# Remodelling a nanobody interface on an archaeal chemotaxis methylesterase

## The two chains and the starting site

The target was the chemotaxis response regulator protein-glutamate methylesterase from Archaea, of which the chain modelled may be a single domain. The binder was a nanobody of 119 residues. Both are numbered sequentially along the chains shown, not by an antibody scheme.

Target sequence: MALNILIAEDNAFTSLQYNRILEKEGHKVVITKDGEECLQKYKDEKKKNMKKSQAEDPFDVVVLDQSMPKKTGKQVANEILKSTPNQRIIFASAYALGSDNSLTENFKDKVEFLQKPFSLKKLVRQIGN

Starting binder sequence: QVKLQESGGGLVQPGGSLRLSCASSVPISSLNYMGWYRQAPGKQRELVAGINNEGLPLYADSVKGRFTISRDDAKNTVFLQMNSLTTEDTAVYYCNANLYSGGAEGNYWGQGTQVTVSS

Backbone model:
Amino acid sequence: MALNILIAEDNAFTSLQYNRILEKEGHKVVITKDGEECLQKYKDEKKKNMKKSQAEDPFDVVVLDQSMPKKTGKQVANEILKSTPNQRIIFASAYALGSDNSLTENFKDKVEFLQKPFSLKKLVRQIGN
Amino acid sequence: QVKLQESGGGLVQPGGSLRLSCASSVPISSLNYMGWYRQAPGKQRELVAGINNEGLPLYADSVKGRFTISRDDAKNTVFLQMNSLTTEDTAVYYCNANLYSGGAEGNYWGQGTQVTVSS
Repeated sequence: MALNILIAEDNAFTSLQYNRILEKEGHKVVITKDGEECLQKYKDEKKKNMKKSQAEDPFDVVVLDQSMPKKTGKQVANEILKSTPNQRIIFASAYALGSDNSLTENFKDKVEFLQKPFSLKKLVRQIGN
Repeated sequence: QVKLQESGGGLVQPGGSLRLSCASSVPISSLNYMGWYRQAPGKQRELVAGINNEGLPLYADSVKGRFTISRDDAKNTVFLQMNSLTTEDTAVYYCNANLYSGGAEGNYWGQGTQVTVSS
């Protein structure tokens, strides 16, 4: 089933890889290059849904790189979950789970984690969960 | 630290070809990806092509069909074959490598090699 996917990733090669593989799998992908752009796109889509009287999440999944210009993945996730508590979020992070207690403790059980580096096959599987 | 050494730039006529090479100081099998960016005067650096650690190539739309990226793990080298060159391809071409080590992402760049397409 086609999913609507929002991705925040500032690395040009990485974001193009994600876009190409997920579109090949039949998904609709929106790439944003920093945390501010990501949050704005999310808010705009949420407004569009409310005008249509749809209570659904604006995207089926949001994939966030933790390290981004303007707003971090943590900051973006906090904003999204404040207004949309059930939004599915996947963090893509270079550091191991349990090495940054603030990230894991703040989002325990509320988000999914992918530790970089991960294969494109792993990304496709994770999203299809 | 990853050190990258580019070679193969130069002056070429429109319609011509060049082959760029980038030698890595570490095994390229240990890198997340290697690739090429370019920067024309007055423009921002842009992705041209890349190849990941599984050997999957990826190209910017502007070069697809004309450029080919490949890797030789035994030589620790990535190549960019550039065919059907136009003046719009004139730029400094930078080799780039990406690596995750110790929970940190590193991006490494070569010094750049000039490609000039001019009649």

Every structure and binding outcome described here was a computational estimate drawn from predicted interfaces; none has been measured.

In the starting model, the binder sat against a target helix carrying Ala12, Phe13, Leu16, Gln17 and Arg20, and reached two loops, one at Ala94 and one at Lys116 and Pro117. Binder Tyr33 in CDR1 packed on Phe13 and hydrogen-bonded to Asn11. In CDR2, Asn52 packed on Phe13 and hydrogen-bonded to Gln17, while Leu58 lay across Phe13, Leu16, Gln17 and Arg20. Framework residues Tyr37 and Leu47 added packing on the helix, and Asp61 formed a salt bridge with Arg20. From CDR3, Tyr100 covered Ala94, Lys116 and Pro117. This design was the first template.

## The CDR3 loop against Ala94 and Lys116

The first mutant carried serine in place of Tyr100 and threonine in place of Asn107. Tyr100 had packed on target Ala94, Lys116 and Pro117; Asn107 had only grazed Asn11. Scoring the pair suggested plainly poorer predicted binding to the target, so the template stayed as it was. Ser100 kept only Lys116, and Thr107 held no lasting contact, although binder Glu105 gained a salt bridge with Lys116. The small serine probably could not replace the surface covered by the tyrosine ring, but the two edits were not separated.

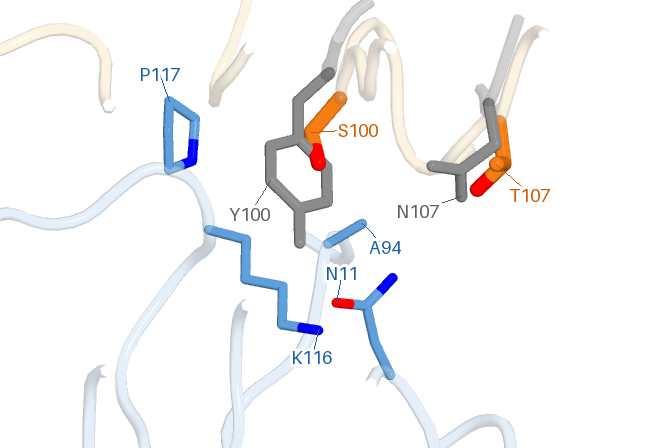
Serine in place of Tyr100 and threonine in place of Asn107, with the old side chains in gray, the new ones in orange and target residues Asn11, Ala94, Lys116 and Pro117 in blue. Throughout, dashed lines are the polar contacts of just the one model drawn; the text follows the consensus of the predictions, so the two can differ.

Three edits in CDR3 came next: methionine in place of Asn98, alanine in place of Gly103 and threonine in place of Ala104. All three original residues sat at the edge of the interface, Asn98 by Asn11, Gly103 by Ala94 and Tyr95, and Ala104 by Ala94. The predicted effect was strongly unfavorable for binding, and the template was retained. The model no longer placed the binder reliably, so no new contacts could be read. The added bulk may have disturbed the loop, though which edit mattered is unknown.

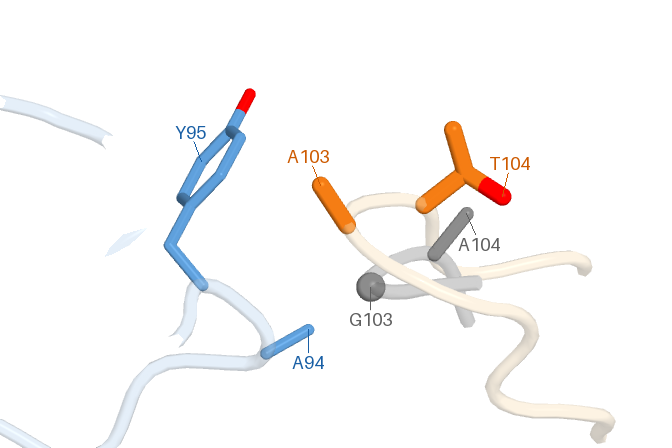
Alanine in place of Gly103 and threonine in place of Ala104, near target residues Ala94 and Tyr95.

## CDR1 and CDR2 around Phe13

The next mutant placed aspartate at Tyr33, valine at Gly50 and serine at Asn98. Tyr33 had supplied the packing on Phe13 and the hydrogen bond to Asn11, whereas Gly50 and Asn98 made marginal contact with Phe13 and Asn11 respectively. What followed for predicted binding was severe impairment, and the template was unchanged. No dependable arrangement of the complex emerged. A charged aspartate is a poor substitute for an aromatic ring beside Phe13, which may have contributed, but the three edits were never tested apart.

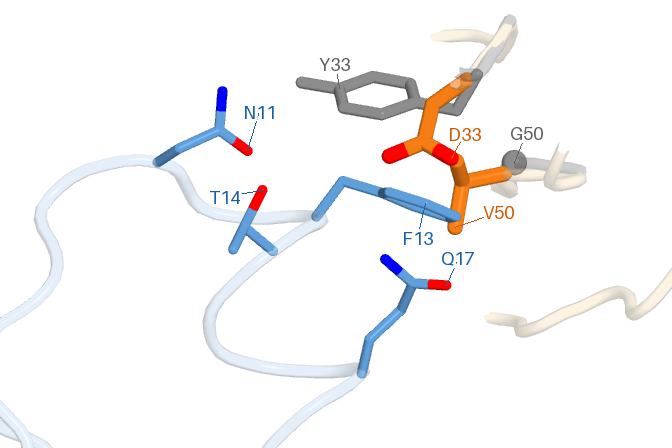
Aspartate in place of Tyr33 and valine in place of Gly50, laid onto the earlier design's pose, with target residues Asn11, Phe13, Thr14 and Gln17.

Tyrosine in place of Asn32, histidine in place of Tyr33 and tryptophan in place of Gly50 were then combined. Asn32 had lightly touched Pro117; Tyr33 and Gly50 had the contacts already described. In this binder, the three edits together sharply reduced predicted binding, and the same template went forward. Again the modelled complex was too uncertain to interpret. Two much larger side chains had entered a close-packed region, so crowding was a plausible cause, but the share due to each edit was unresolved.

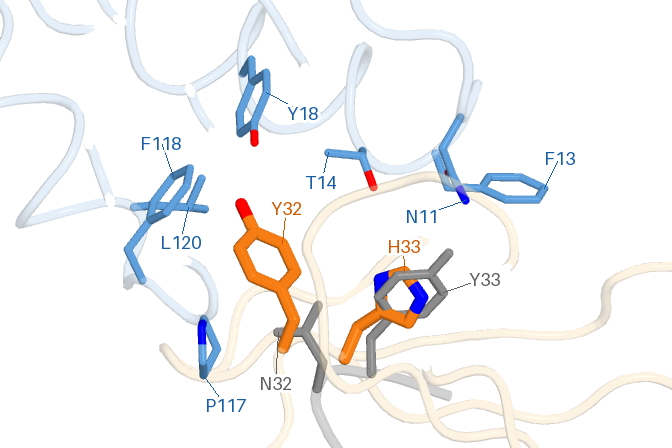
Tyrosine in place of Asn32 and histidine in place of Tyr33, with target residues Asn11, Phe13, Thr14, Tyr18, Pro117, Phe118 and Leu120.

A double mutant put alanine in place of Tyr33 and aspartate in place of Asn52. Both original residues packed on Phe13, with Tyr33 also hydrogen-bonded to Asn11 and Asn52 to Gln17. The mutant showed much reduced modelled binding to the target and was not carried forward. The interface could not be modelled with confidence. Alanine removed the ring that had faced Phe13, a likely loss, while the effect of the new charge at position 52 could not be isolated.

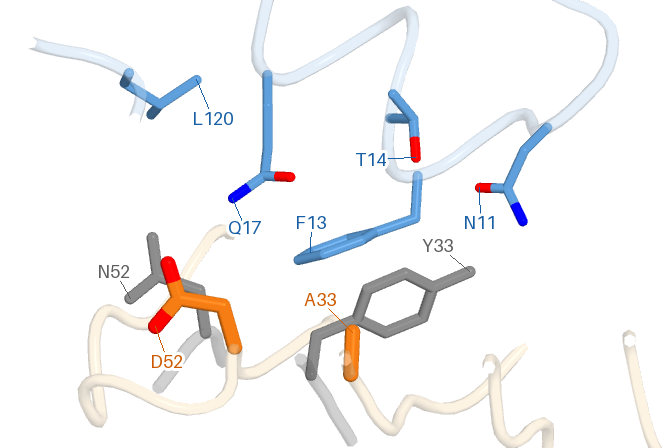
Alanine in place of Tyr33 and aspartate in place of Asn52, with target residues Asn11, Phe13, Thr14, Gln17 and Leu120.

## Basic residues, and the Arg20 side of the helix

Arginine then replaced Tyr100 and lysine replaced Asn107. Tyr100 still packed on Ala94, Lys116 and Pro117 in the template, and Asn107 still brushed Asn11. In this mutant, predicted recognition of the target was much poorer, and the template stood. The predicted binding mode was lost. Arginine would have brought positive charge towards target Lys116, so repulsion was a reasonable inference, with the contribution of Lys107 left open.

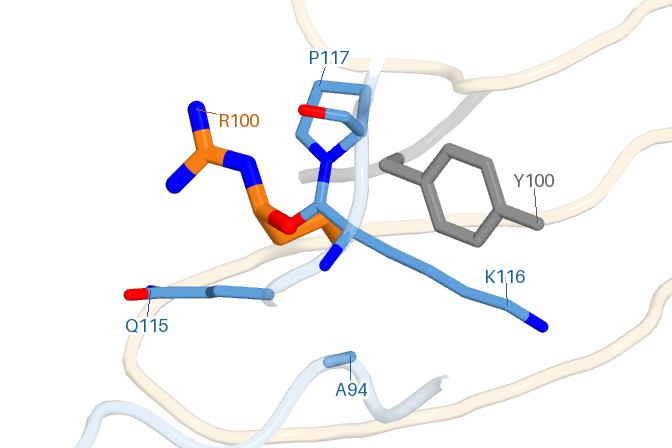
Arginine in place of Tyr100, with target residues Ala94, Gln115, Lys116 and Pro117.

A single edit followed in CDR2, phenylalanine in place of Leu58. The leucine had packed on Phe13, Leu16, Gln17 and Arg20. Scoring this edit suggested much poorer predicted binding to the target, and Leu58 was kept. The model offered no trustworthy pose, and hence no contacts to explain the result. Perhaps the larger ring could not be accommodated with the rest of this template unchanged.

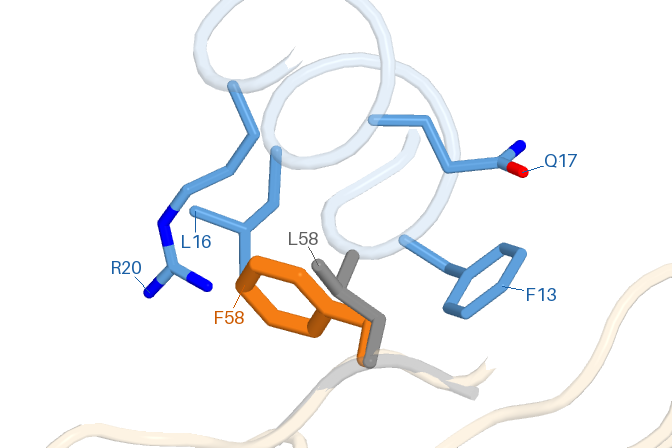
Phenylalanine in place of Leu58, laid onto the earlier design's pose, with target residues Phe13, Leu16, Gln17 and Arg20.

Position 58 was edited again, now to lysine, together with leucine in place of Ala104 and threonine in place of Asn107. Leu58 had the four helix contacts just listed; Ala104 and Asn107 were peripheral, near Ala94 and Asn11. The computed effect was strongly unfavorable for binding, and the template did not change. The binder's position on the target became unclear. Lysine would have set a positive charge near Arg20 in place of a greasy side chain, a probable but unisolated handicap.

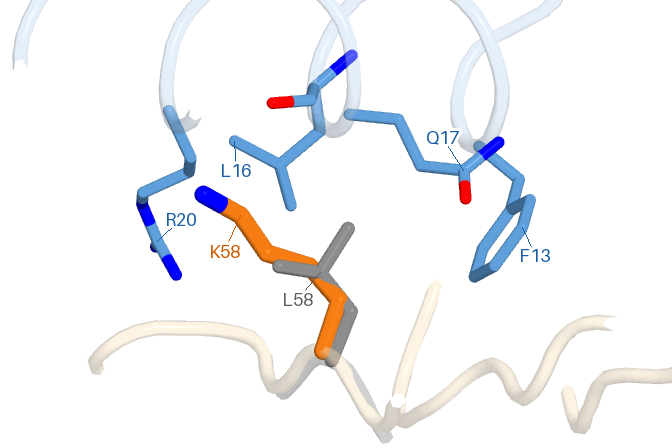
Lysine in place of Leu58, laid onto the earlier design's pose, with target residues Phe13, Leu16, Gln17 and Arg20.

## Position 33 and the CDR3 contacts with Lys116

Histidine alone was next placed at Tyr33, which packed on Phe13 and hydrogen-bonded to Asn11. What followed for predicted binding was a plain enhancement, and the His33 mutant became the new template. His33 still packed on Phe13 but lacked the bond to Asn11, and binder Glu105 came near the like-charged Asp65. The listed contacts did not explain the gain; they showed only that a smaller aromatic ring could serve against Phe13.

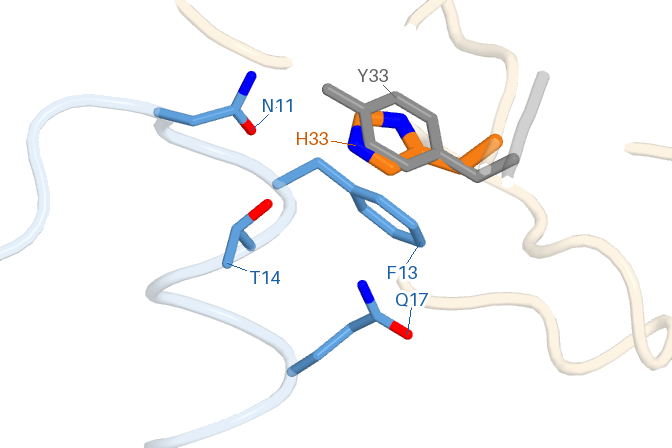
Histidine in place of Tyr33, with target residues Asn11, Phe13, Thr14 and Gln17.

From this template, one mutant restored tyrosine in place of His33 and added tryptophan in place of Tyr100 and serine in place of Asn107. His33 had packed on Phe13, Tyr100 had packed on Lys116 and Pro117 with a hydrogen bond to Lys116, and Asn107 had skimmed Asn11. In this binder, the combined edits greatly reduced predicted binding, so His33, Tyr100 and Asn107 were all retained. Tyr33 recovered its bond to Asn11, and Trp100 kept its packing but not the hydrogen bond. Ser107 had no stable partner, and framework Leu47 lost Leu16. These modest changes did not account for so large a drop.

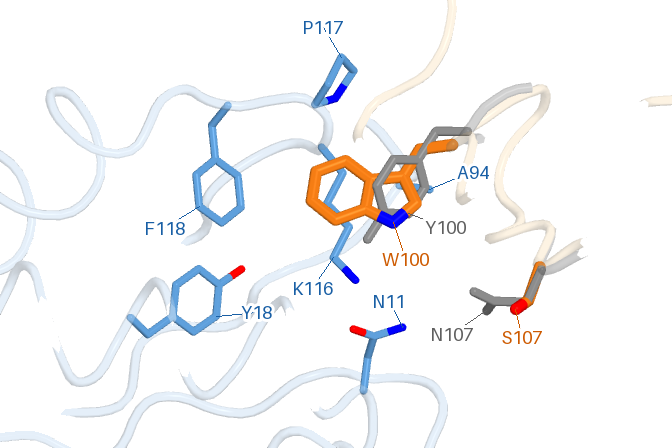
Tryptophan in place of Tyr100 and serine in place of Asn107, with target residues Asn11, Tyr18, Ala94, Lys116, Pro117 and Phe118.

Glutamate in place of Tyr100 was paired with threonine in place of Asn107. The originals had the same contacts as in the preceding mutant's template. The double mutant showed plainly reduced predicted binding to the target, and the His33 template remained. Glu100 formed a salt bridge with Lys116, as did Glu105, but packing on Pro117 disappeared. The charge attraction probably did not repay the lost nonpolar contact.

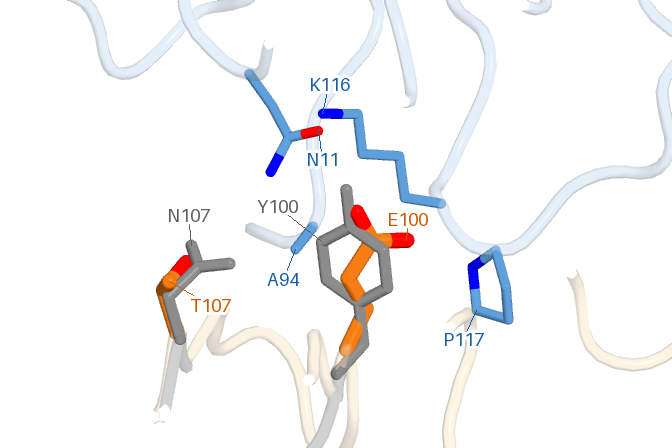
Glutamate in place of Tyr100 and threonine in place of Asn107, with target residues Asn11, Ala94, Lys116 and Pro117.

## The helix face and the Tyr95 loop

Phenylalanine in place of Leu58 was now combined with asparagine in place of Gly103. Leu58 had packed on Phe13, Leu16, Gln17 and Arg20, and Gly103 had lightly met Ala94. In this mutant, predicted recognition of the target was plainly better, and both edits entered the template. Phe58 kept all four contacts and added Leu120, while Asn103 packed on Tyr95. The broader ring probably covered more nonpolar surface. Phe58 had fared badly alone in the Tyr33 template, so its value seemed to depend on His33, Asn103 or both.

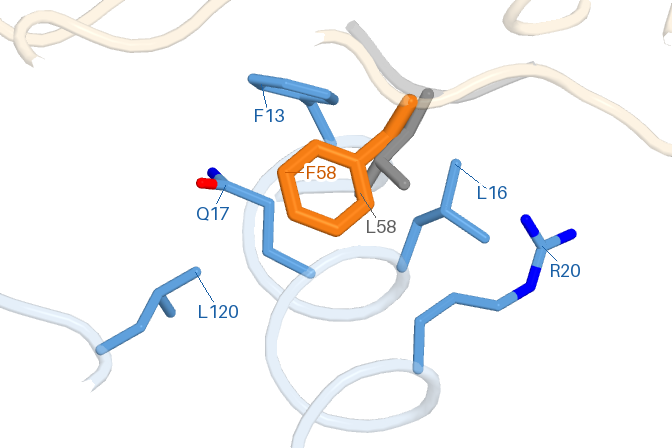
Phenylalanine in place of Leu58, with target residues Phe13, Leu16, Gln17, Arg20 and Leu120.

Arginine in place of Leu99 and isoleucine in place of Tyr100 were tried together. Leu99 had no lasting target contact; Tyr100 packed on Ala94, Lys116 and Pro117 and hydrogen-bonded to Lys116. Scoring the pair suggested essentially unchanged predicted binding, and neither edit was adopted. Arg99 also lacked a stable contact. Ile100 kept Lys116 and Pro117, while His33 gained a hydrogen bond to Thr14 and Glu105 a salt bridge with Lys116. These gains may have offset the loss of the tyrosine's other contacts.

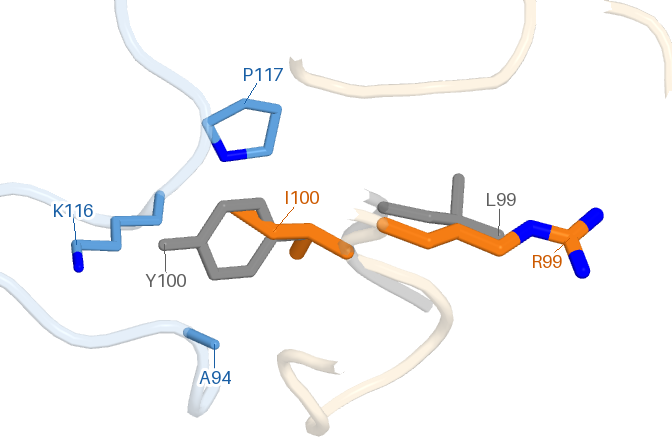
Isoleucine in place of Tyr100 and arginine in place of Leu99, with target residues Ala94, Lys116 and Pro117.

A single edit then put asparagine in place of Ile51, a CDR2 residue that only skirted Phe13. The predicted effect was strongly unfavorable for binding, and Ile51 stayed. No well-defined complex was recovered. With so little direct contact at stake, the polar side chain may instead have upset nonpolar packing within the binder, although the contacts could not show this.

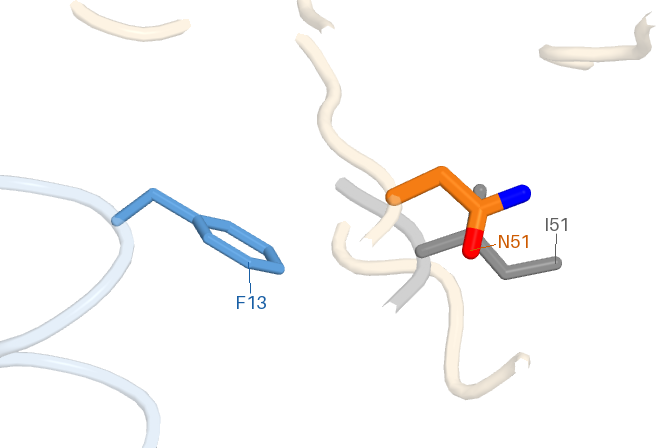
Asparagine in place of Ile51, with target residue Phe13.

## CDR2 and CDR3 beside Pro117

The next mutant combined phenylalanine in place of Asn53, isoleucine in place of Tyr100 and glutamine in place of Gly106. Asn53 and Gly106 had no lasting target contacts, and Tyr100 had those described above. What followed for predicted binding was a further plain enhancement, and all three edits were carried forward. Phe53 packed on Pro117 and Phe118, Ile100 kept Lys116 and Pro117, and Gln106 touched nothing consistently. His33 hydrogen-bonded to Thr14, Glu54 met Ser119, and Glu105 came near the like-charged Glu9. The new aromatic contact at position 53 was a likely contributor, though no variant isolated it.

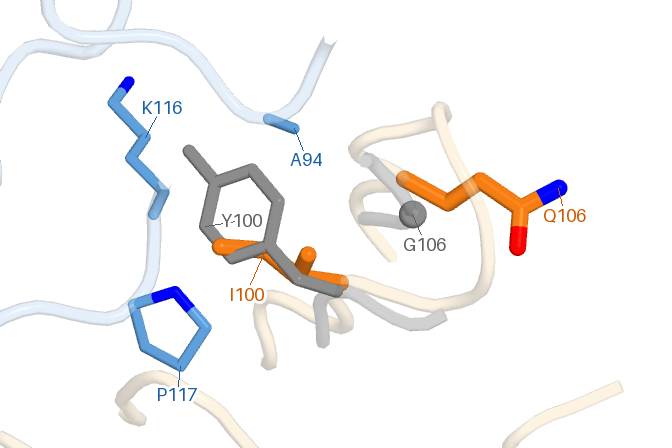
Isoleucine in place of Tyr100 and glutamine in place of Gly106, with target residues Ala94, Lys116 and Pro117.

Leucine was then placed at Ile100, which packed on Lys116 and Pro117. In this binder, the edit did not appreciably alter predicted binding, and Ile100 was kept. Leu100 made the same two contacts, while Asn107 lost a hydrogen bond to Asn11. The similar size and nonpolar character of the two side chains probably explained the result.

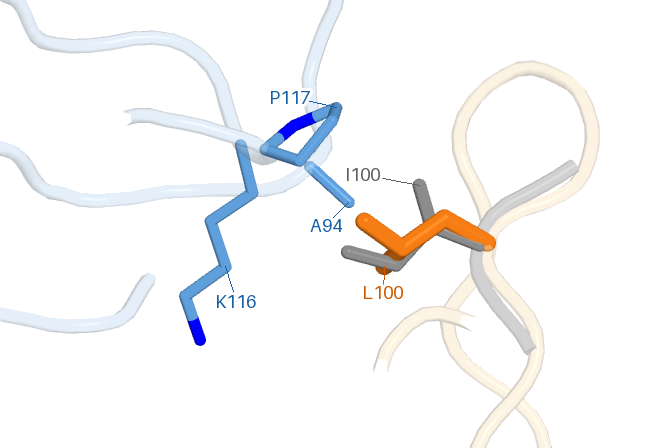
Leucine in place of Ile100, with target residues Ala94, Lys116 and Pro117.

## The final template

The best design overall was the mutant that introduced Phe53, Ile100 and Gln106 on top of His33, Phe58 and Asn103. Its binding was predicted to be far better than that of the starting design, with a confidently modelled interface.

Final binder sequence: QVKLQESGGGLVQPGGSLRLSCASSVPISSLNHMGWYRQAPGKQRELVAGINFEGLPFYADSVKGRFTISRDDAKNTVFLQMNSLTTEDTAVYYCNANLISGNAEQNYWGQGTQVTVSS

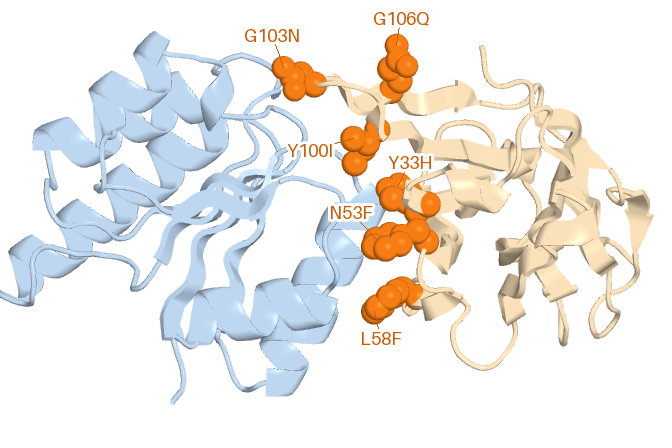
The whole final complex, with the target in pale blue, the binder in pale orange and the side chains that differ from the start as orange spheres.

## What this target wants from a binder

The predictions favored an aromatic side chain at position 33, against Phe13. Histidine was preferred to tyrosine in the one direct comparison, whereas alanine and aspartate appeared only in failing combinations. Position 58 called for a nonpolar side chain over Phe13 and Leu16. Phenylalanine was favored there only alongside His33 and Asn103, and lysine, near Arg20, looked unsuitable, though it was never tested alone.

At position 100, isoleucine and leucine were equivalent in the final background, both resting on Lys116 and Pro117. Serine, glutamate, arginine and tryptophan all came in poorer mutants, each with a second edit at position 107, so the blame remained shared. The salt bridge from Glu100 to Lys116 did not rescue its mutant. An aromatic residue at position 53, facing Pro117 and Phe118, and asparagine at position 103, which packed on Tyr95 and bonded through its side chain to the Ala96 backbone, both came with favorable combinations.

Several quieter positions seemed best left alone. Ile51 did not tolerate asparagine, and Gly50, Asn52, Asn98 and Ala104 were altered only in mutants that fared much worse. The unedited Asp61 kept its salt bridge with Arg20 in the final model. Overall, the predictions favored nonpolar and aromatic cover over Phe13 and Pro117, with positive charge kept away from Arg20 and Lys116.